Interviewer: A histidine sits on a helix of our target, phosphopantetheine-binding protein from Streptomyces, with hydrophobic and charged neighbours. We approach it with a 94-residue minibinder.

The target is: MPVDGTTAAEAVLAAFKDVTGDTAPRGLDTLPQDVGEWTSLAHVRLVHAIEQQLGCELPERFLAVGPSLGELAAAAGTGGGTA

The starting binder is: NNLSPEEKEFYRRILEAATIILIQLYNIMKRLARELSPEFSEEFRNVTDEFLDKAQEFKDLIDDGEDAEEALEELLEAAEEYIEFYRELVREAQ

Co-folded model of the target and the binder:
């Protein structure tokens, strides 16, 4: 069964708080420039945590800092585990 | 005693360099491991987990101003294992 978009969004927001220590200030619209603690280390930890929590593989482009949390969640909810 | 500001800056630069190595190799290693076998994919996840864990432990000690030398040695060892696994993946993919 594909991951529910609501479940993916909840996992991404929870992983973000766990990794950065702060609640995402714009929710799913939060961008790297909105959060000083969203460093390169935090980003790779975030991507890895999303993949582990949801059992998915995000496309390679998402390792580059730039996507919003919503973009990460959308990628995890639609493309991670489904062929 | 806590780390001096100069010691913290030195350690943070090392952490940044280690993070750059991890990021530079992550996607290539993931792809090569996946193309080779499930066993290589599992090992990729293991070396990545260890590298990230050691990087975070080192960062936490620096942030707290505590003695970070053992954590630094463990981070450098994890980085070396990560790079050595990368070299193995490249050899196996040839």
């Amino acid at each position: 069964m594909p991951v529910d978009g609501t479940t993916a969004a909840e996992a991404v927001l929870a992983a973000f708080k766990d990794v950065t220590g702060d609640t995402a200030p714009r929710g799913l619209d939060t961008l790297p420039q909105d959060v000083g603690e969203w460093t390169s280390l935090a980003h790779v930890r975030l991507v890895h945590a999303i993949e582990q929590q949801l059992g998915c593989e995000l496309p390679e482009r998402f390792l580059a800092v730039g996507p919003s949390l919503g973009e990460l969640a959308a990628a995890a909810g639609t493309g991670g585990g489904t062929a | 005693n806590n780390l001096s500001p100069e010691e913290k800056e030195f350690y943070r630069r090392i952490l940044e360099a280690a993070t750059i190595i991890l990021i530079q190799l992550y996607n290539i290693m993931k792809r090569l491991a996946r193309e080779l076998s499930p066993e290589f994919s599992e090992e990729f996840r293991n070396v990545t987990d260890e590298f990230l864990d050691k990087a975070q432990e080192f960062k936490d000690l620096i942030d707290d101003g505590e003695d970070a030398e053992e954590a630094l040695e463990e981070l450098l060892e994890a980085a070396e294992e990560y790079i050595e696994f990368y070299r193995e993946l490249v050899r196996e993919a040839q």

How do they meet?

Designer: All structures and outcomes here are computed, so the verdicts reflect predictions rather than measured affinities. That histidine is H48. The binder's first helix lies across target S40, L41, V44 and L63 and reaches the acidic E51, E57 and E60. Its second helix meets target L41, R45 and H48. Each variant is compared with the working design, the best so far.

Interviewer: Take the binder's K to Y at position 30, with L to Q at position 52.

Designer: Predicted binding is much weaker. In the first helix, K30 forms a salt bridge with target E51 and hydrogen-bonds to the target's L58 backbone. In the second, L52 rests against target R45 and H48. The variant has no reliable pose, and either substitution could be responsible.

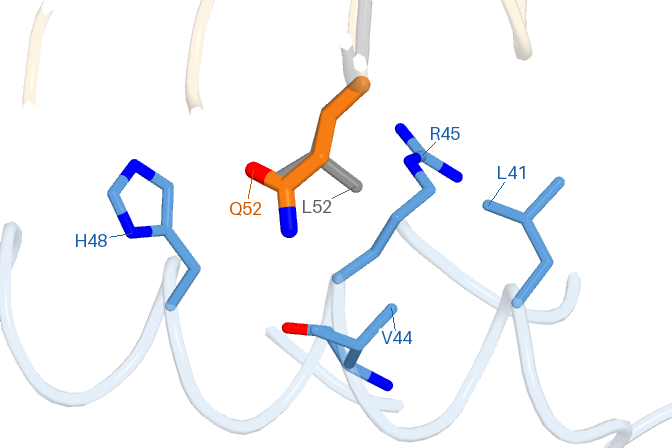
L to Q at position 52, overlaid on the earlier pose near target L41, V44, R45 and H48, with the old side chain gray, the new orange and target residues blue. Only one of the repeated predictions is pictured each time, with dashes for its possible hydrogen bonds; the discussion ignores those that don't recur across predictions.

Interviewer: What about K to L at position 59?

Designer: Predicted affinity is essentially unchanged. Either side chain on the second helix only grazes target L41, so the added hydrophobicity probably has little to act on.

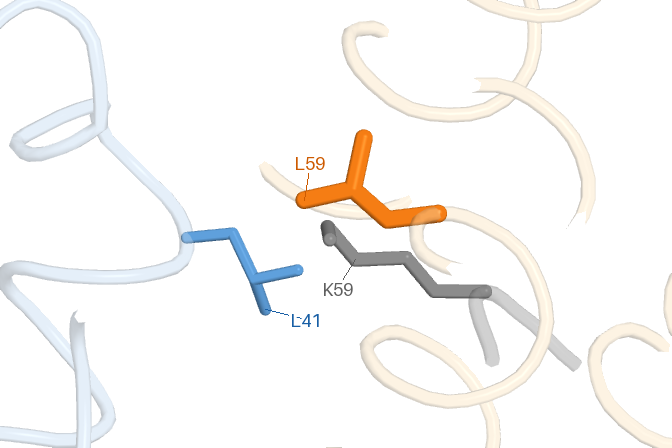
K to L at position 59, beside target L41.

Interviewer: And L to Y at position 52 alone?

Designer: It is predicted to impair binding severely. Leucine's fit against target R45 and H48 gives way to an uncertain pose. A broad, rigid ring may be too much for that space.

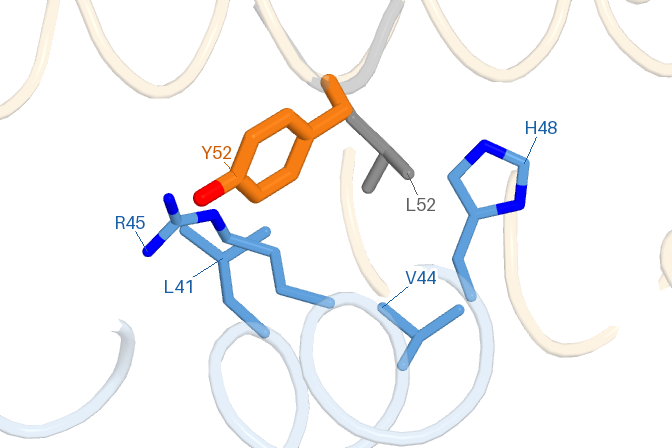
L to Y at position 52, overlaid on the earlier pose near target L41, V44, R45 and H48.

Interviewer: R to F at the binder's position 45?

Designer: Predicted binding stays about level. This second-helix arginine just brushes target Q52, while phenylalanine lies against both Q52 and H48. The extra contact brings no evident benefit.

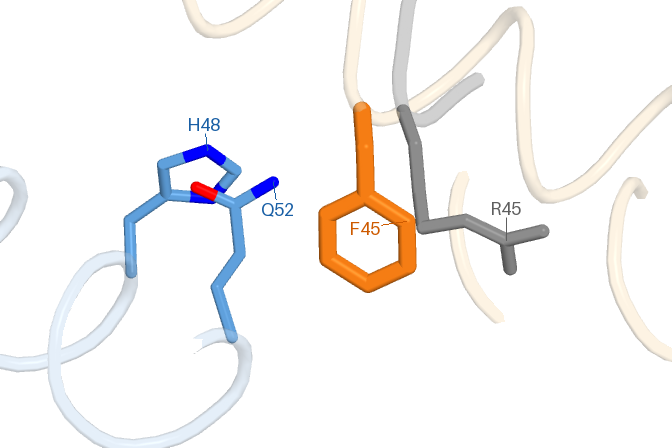
R to F at position 45, with target H48 and Q52.

Interviewer: L to Y at position 22, with R to H at position 31?

Designer: Predicted affinity falls. Both are in the first helix. Tyrosine keeps leucine's contact with target V44, while histidine replaces a salt bridge to target E60 with a hydrogen bond. Binder K30 gains a salt bridge to target E57, and binder K59 meets target L41. Added bulk or lost charge could outweigh those gains.

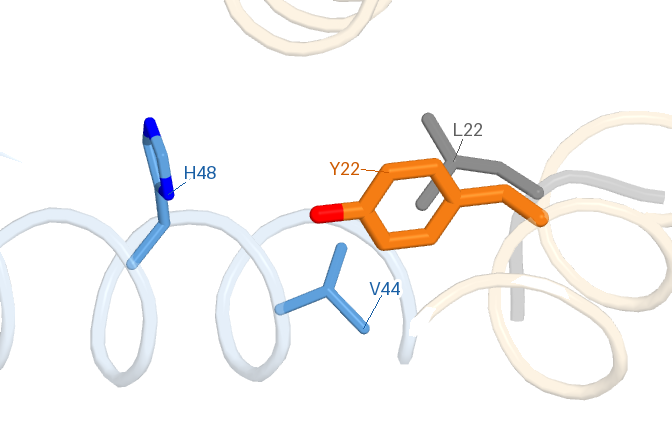
L to Y at position 22, with target V44 and H48.

Interviewer: N to R at position 27, with T to Y at position 48?

Designer: Predicted binding is far weaker. Binder N27, in the first helix, touches target E60 and L63 and hydrogen-bonds to the E60 backbone. Binder T48, in the second, touches target H48. Both replacements are larger and may crowd the interface, but no dependable pose emerges to show it.

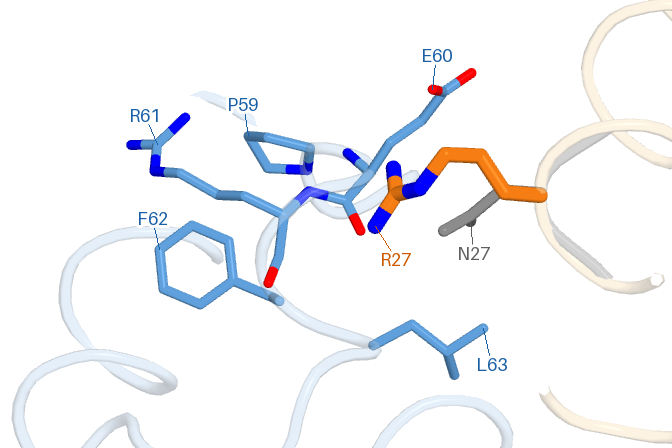
N to R at position 27, overlaid on the earlier pose near target P59, E60, R61, F62 and L63.

Interviewer: L to F at position 22, with I to N at position 23?

Designer: Predicted affinity drops sharply. Both original residues cover target V44, and I23 also touches target S40. The variant's placement is uncertain. A ring beside a new polar group plausibly suits this hydrophobic spot poorly, though their effects cannot be separated.

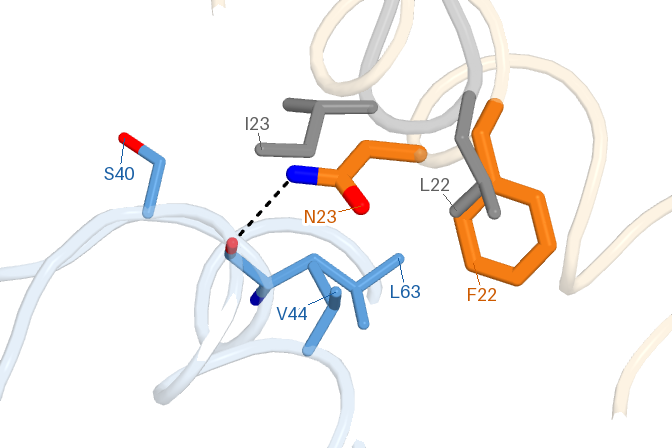
L to F at position 22 and I to N at position 23, with target S40, V44 and L63.

Interviewer: Y to F at position 26, with R to H at position 45?

Designer: There is little change in predicted binding. In the first helix, Y26 touches target V44 and L63 and hydrogen-bonds to E51. Phenylalanine, lacking the hydroxyl, loses that bond and sits against target V47, H48 and L63. The new histidine meets target H48 and hydrogen-bonds to Q52. Gains and losses may cancel.

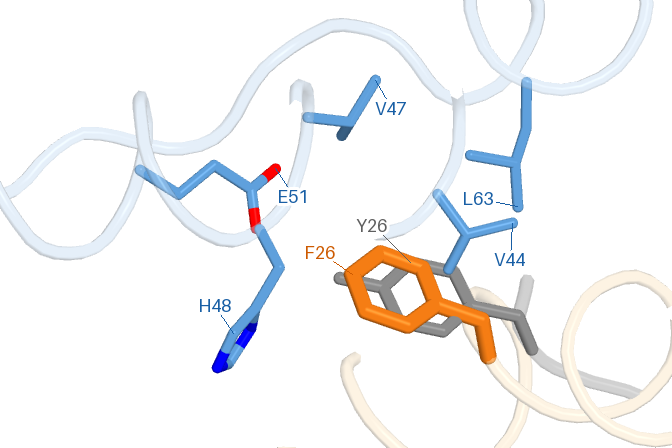
Y to F at position 26, with target V44, V47, H48, E51 and L63.

Interviewer: T to V at position 19, with Q to D at position 56?

Designer: Predicted affinity holds roughly steady. Valine, similar in shape to threonine, keeps the first helix's contacts with target S40 and L41. On the second helix, aspartate trades glutamine's hydrogen bond and packing with target R45 for a salt bridge. The working design is still the starting one.

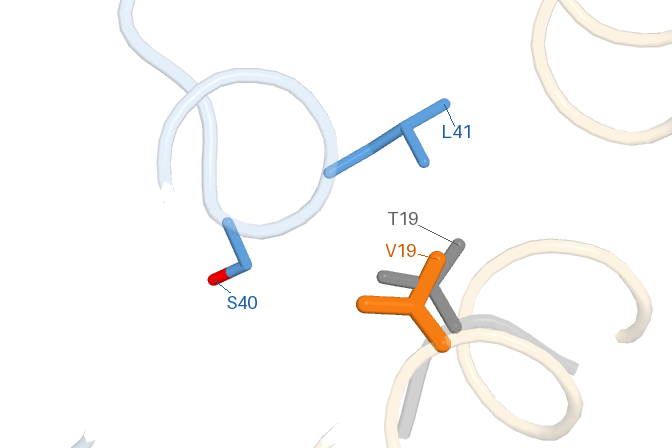
T to V at position 19, with target S40 and L41.

Interviewer: T to V at position 19 again, with N to S at position 27?

Designer: Predicted binding is much stronger, and both substitutions enter the working design. Valine still meets target S40 and L41. Serine touches target E60 but gives up asparagine's backbone hydrogen bond and its contact with L63. Binder R31 loses its salt bridge to E60, while binder K59 settles against target L41. These contacts don't explain the gain. A smaller residue at 27 may let the helix seat better, but neither substitution is tested alone.

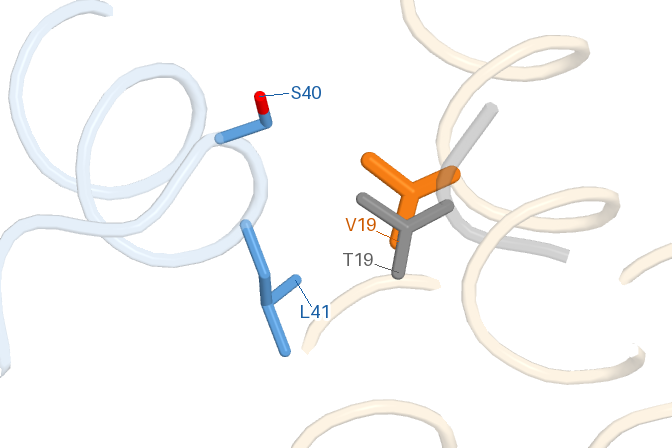
T to V at position 19, beside target S40 and L41.

Interviewer: Y to W at position 26?

Designer: This is predicted to impair binding. In the working design, Y26 hydrogen-bonds to target H48 and E51. Tryptophan touches target V44, H48 and L63 but makes neither bond, and binder L22 loses contact with V44. The larger ring may displace its neighbour.

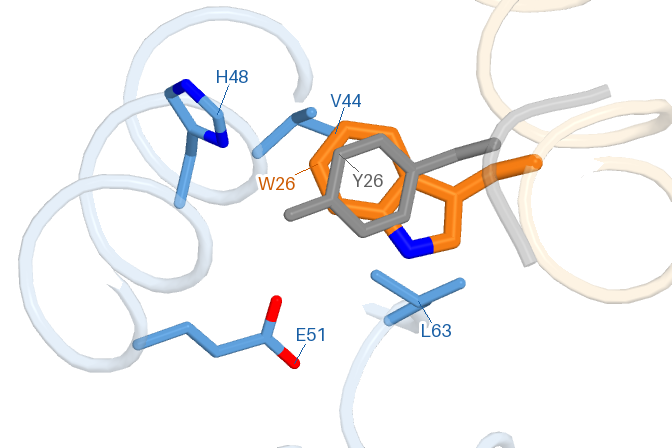
Y to W at position 26, with target V44, H48, E51 and L63.

Interviewer: L to P at position 22?

Designer: Predicted affinity falls steeply. Leucine's contact with target V44 disappears, and proline finds no lasting partner. It also lacks the backbone hydrogen a helix needs, so it may distort the first helix.

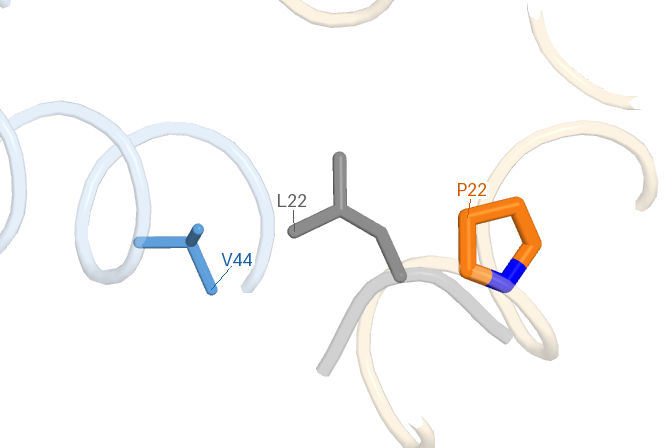
L to P at position 22, with target V44.

Interviewer: K to Q at position 30?

Designer: Predicted affinity rises, and Q30 joins the working design. The salt bridge to target E51 becomes a hydrogen bond, contact with target E57 remains, and binder Y26 now also leans against E51. A shorter, neutral donor may let the two binder residues share that glutamate more comfortably.

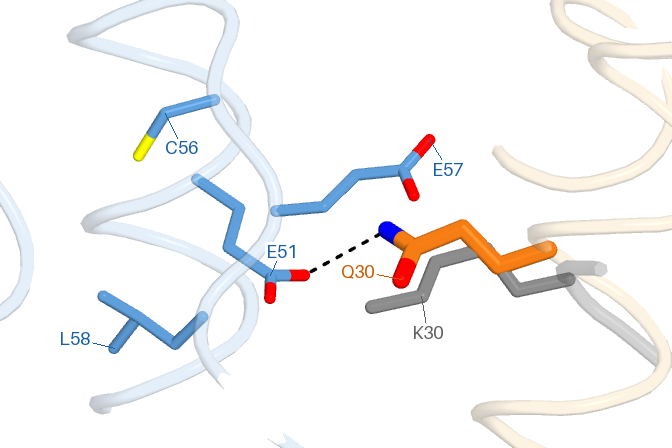
K to Q at position 30, with target E51, C56, E57 and L58.

Interviewer: Q back to K at position 30, with E to T at position 69?

Designer: Predicted binding is weaker. The salt bridge to target E51 returns, and binder Y26 loses its packing there. Position 69, in the third helix, makes no stable target contact either way. That points to lysine, consistent with the previous variant.

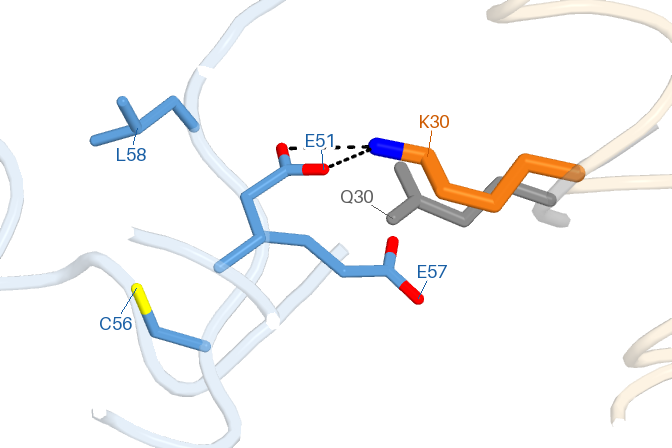
Q to K at position 30, with target E51, C56, E57 and L58.

Interviewer: Q to V at position 30, with R to Y at position 34?

Designer: Together they are predicted to impair binding greatly. Valine still touches target E57 but cannot hydrogen-bond to E51. Further along the first helix, arginine's salt bridge to E57 is lost, and tyrosine only skims target Q52 and C56. This acidic patch probably needs polar partners that reach it.

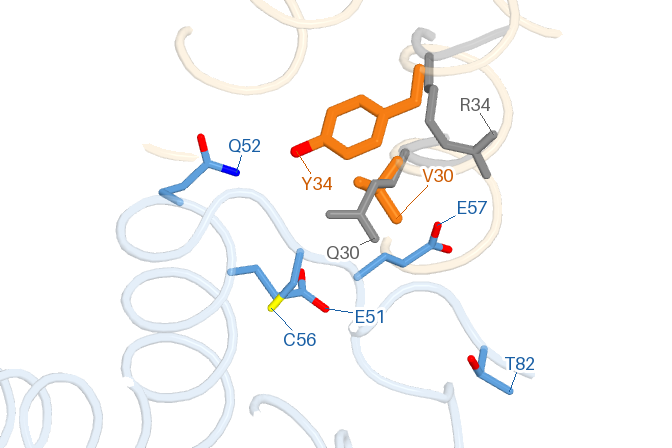
Q to V at position 30 and R to Y at position 34, with target E51, Q52, C56, E57 and T82.

Interviewer: L to W at position 22?

Designer: Predicted binding is far weaker. Tryptophan still meets target V44, and binder Q56 gains contact with target L41, but binder R34 no longer lies against target E57. The bulky ring may shift the helix, although the contacts only partly explain so large a loss.

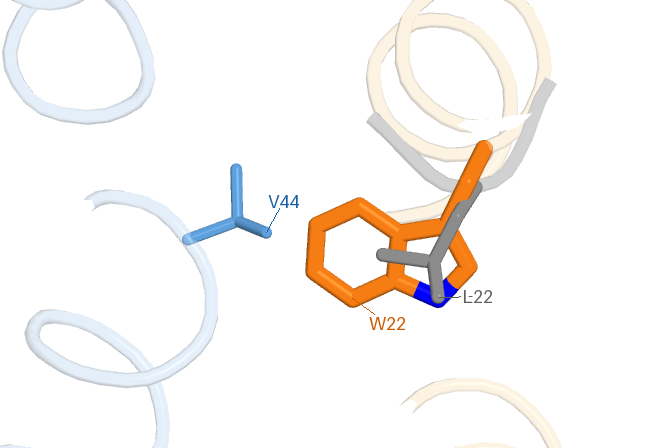
L to W at position 22, with target V44.

Interviewer: Q to H at position 30, with T to R at position 48?

Designer: Predicted affinity falls a long way. Glutamine's hydrogen bond to target E51 and threonine's contact with target H48 are both at stake, and the model cannot place the variant reliably. Either the rigid ring or the long, charged arginine might fit badly.

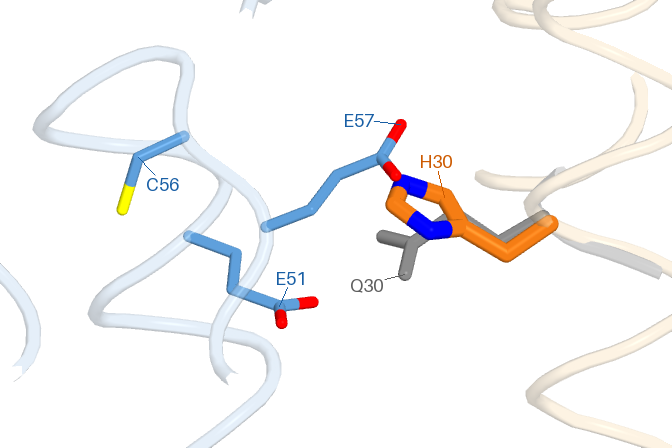
Q to H at position 30, overlaid on the earlier pose near target E51, C56 and E57.

Interviewer: D to E at position 49, with L to M at position 52?

Designer: The pair is predicted to improve binding, and both are carried forward. On the second helix, glutamate keeps aspartate's hydrogen bond to target H48 and also rests against that residue. Methionine keeps leucine's contacts with target R45 and H48 and adds V44. Binder T48 and K59 lose their contacts with target H48 and L41, respectively. Longer, flexible side chains may follow this surface better, but the credit cannot be divided.

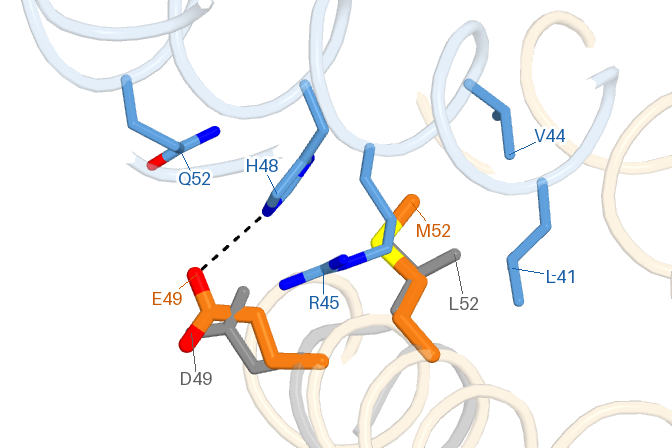
D to E at position 49 and L to M at position 52, with target L41, V44, R45, H48 and Q52.

Interviewer: I to Q at position 23, with Q to R at position 56?

Designer: Predicted binding is much weaker. Binder I23 covers target V44, while binder Q56 touches target L41 and hydrogen-bonds to R45. The variant has no trustworthy pose. Polarity beside V44, or a positive charge facing R45, could be the cause.

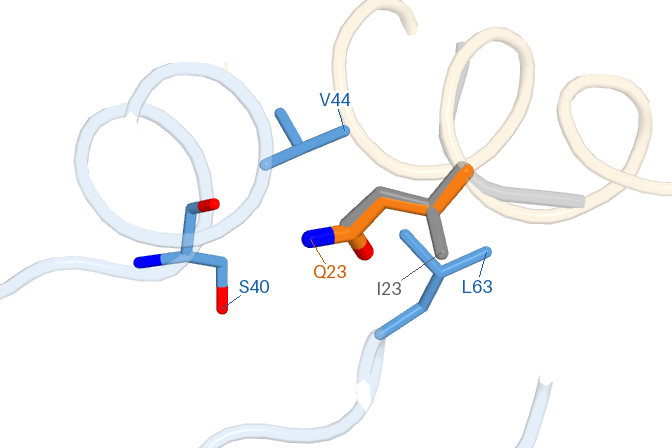
I to Q at position 23, overlaid on the earlier pose near target S40, V44 and L63.

Interviewer: Which design comes out best overall?

Designer: The one carrying V19, S27, Q30, E49 and M52. Its predicted binding is far stronger than the starting design's, and its interface is modelled with confidence.

Its sequence is: NNLSPEEKEFYRRILEAAVIILIQLYSIMQRLARELSPEFSEEFRNVTEEFMDKAQEFKDLIDDGEDAEEALEELLEAAEEYIEFYRELVREAQ

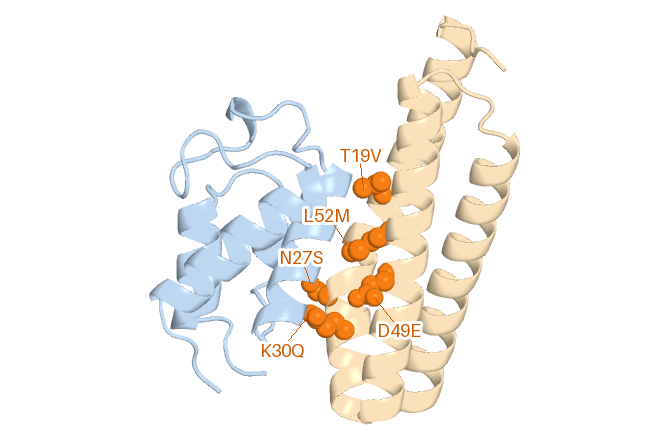
The final complex, with the target pale blue, the binder pale orange and side chains that differ from the start as orange spheres.

Interviewer: What does this target want from a binder?

Designer: The predictions favor aliphatic side chains over target L41 and V44: binder V19, L22, I23 and M52, with a small A55 beside L41. Around target H48 and E51, they favor hydrogen bonding from binder Y26, Q30 and E49, although phenylalanine at 26 is tolerated in one pairing. Binder R34 supplies a positive charge for target E57, Q56 a polar partner for target R45, and S27 a small side chain beside target E60. Binder positions 45 and 59 seem permissive.

They disfavor rings or proline at binder position 22, tryptophan at 26 and tyrosine at 52, and they prefer glutamine to lysine at 30. Polar residues at 23, bulky ones at 27 or 48, and arginine at 56 also look risky, though that evidence comes only from paired substitutions.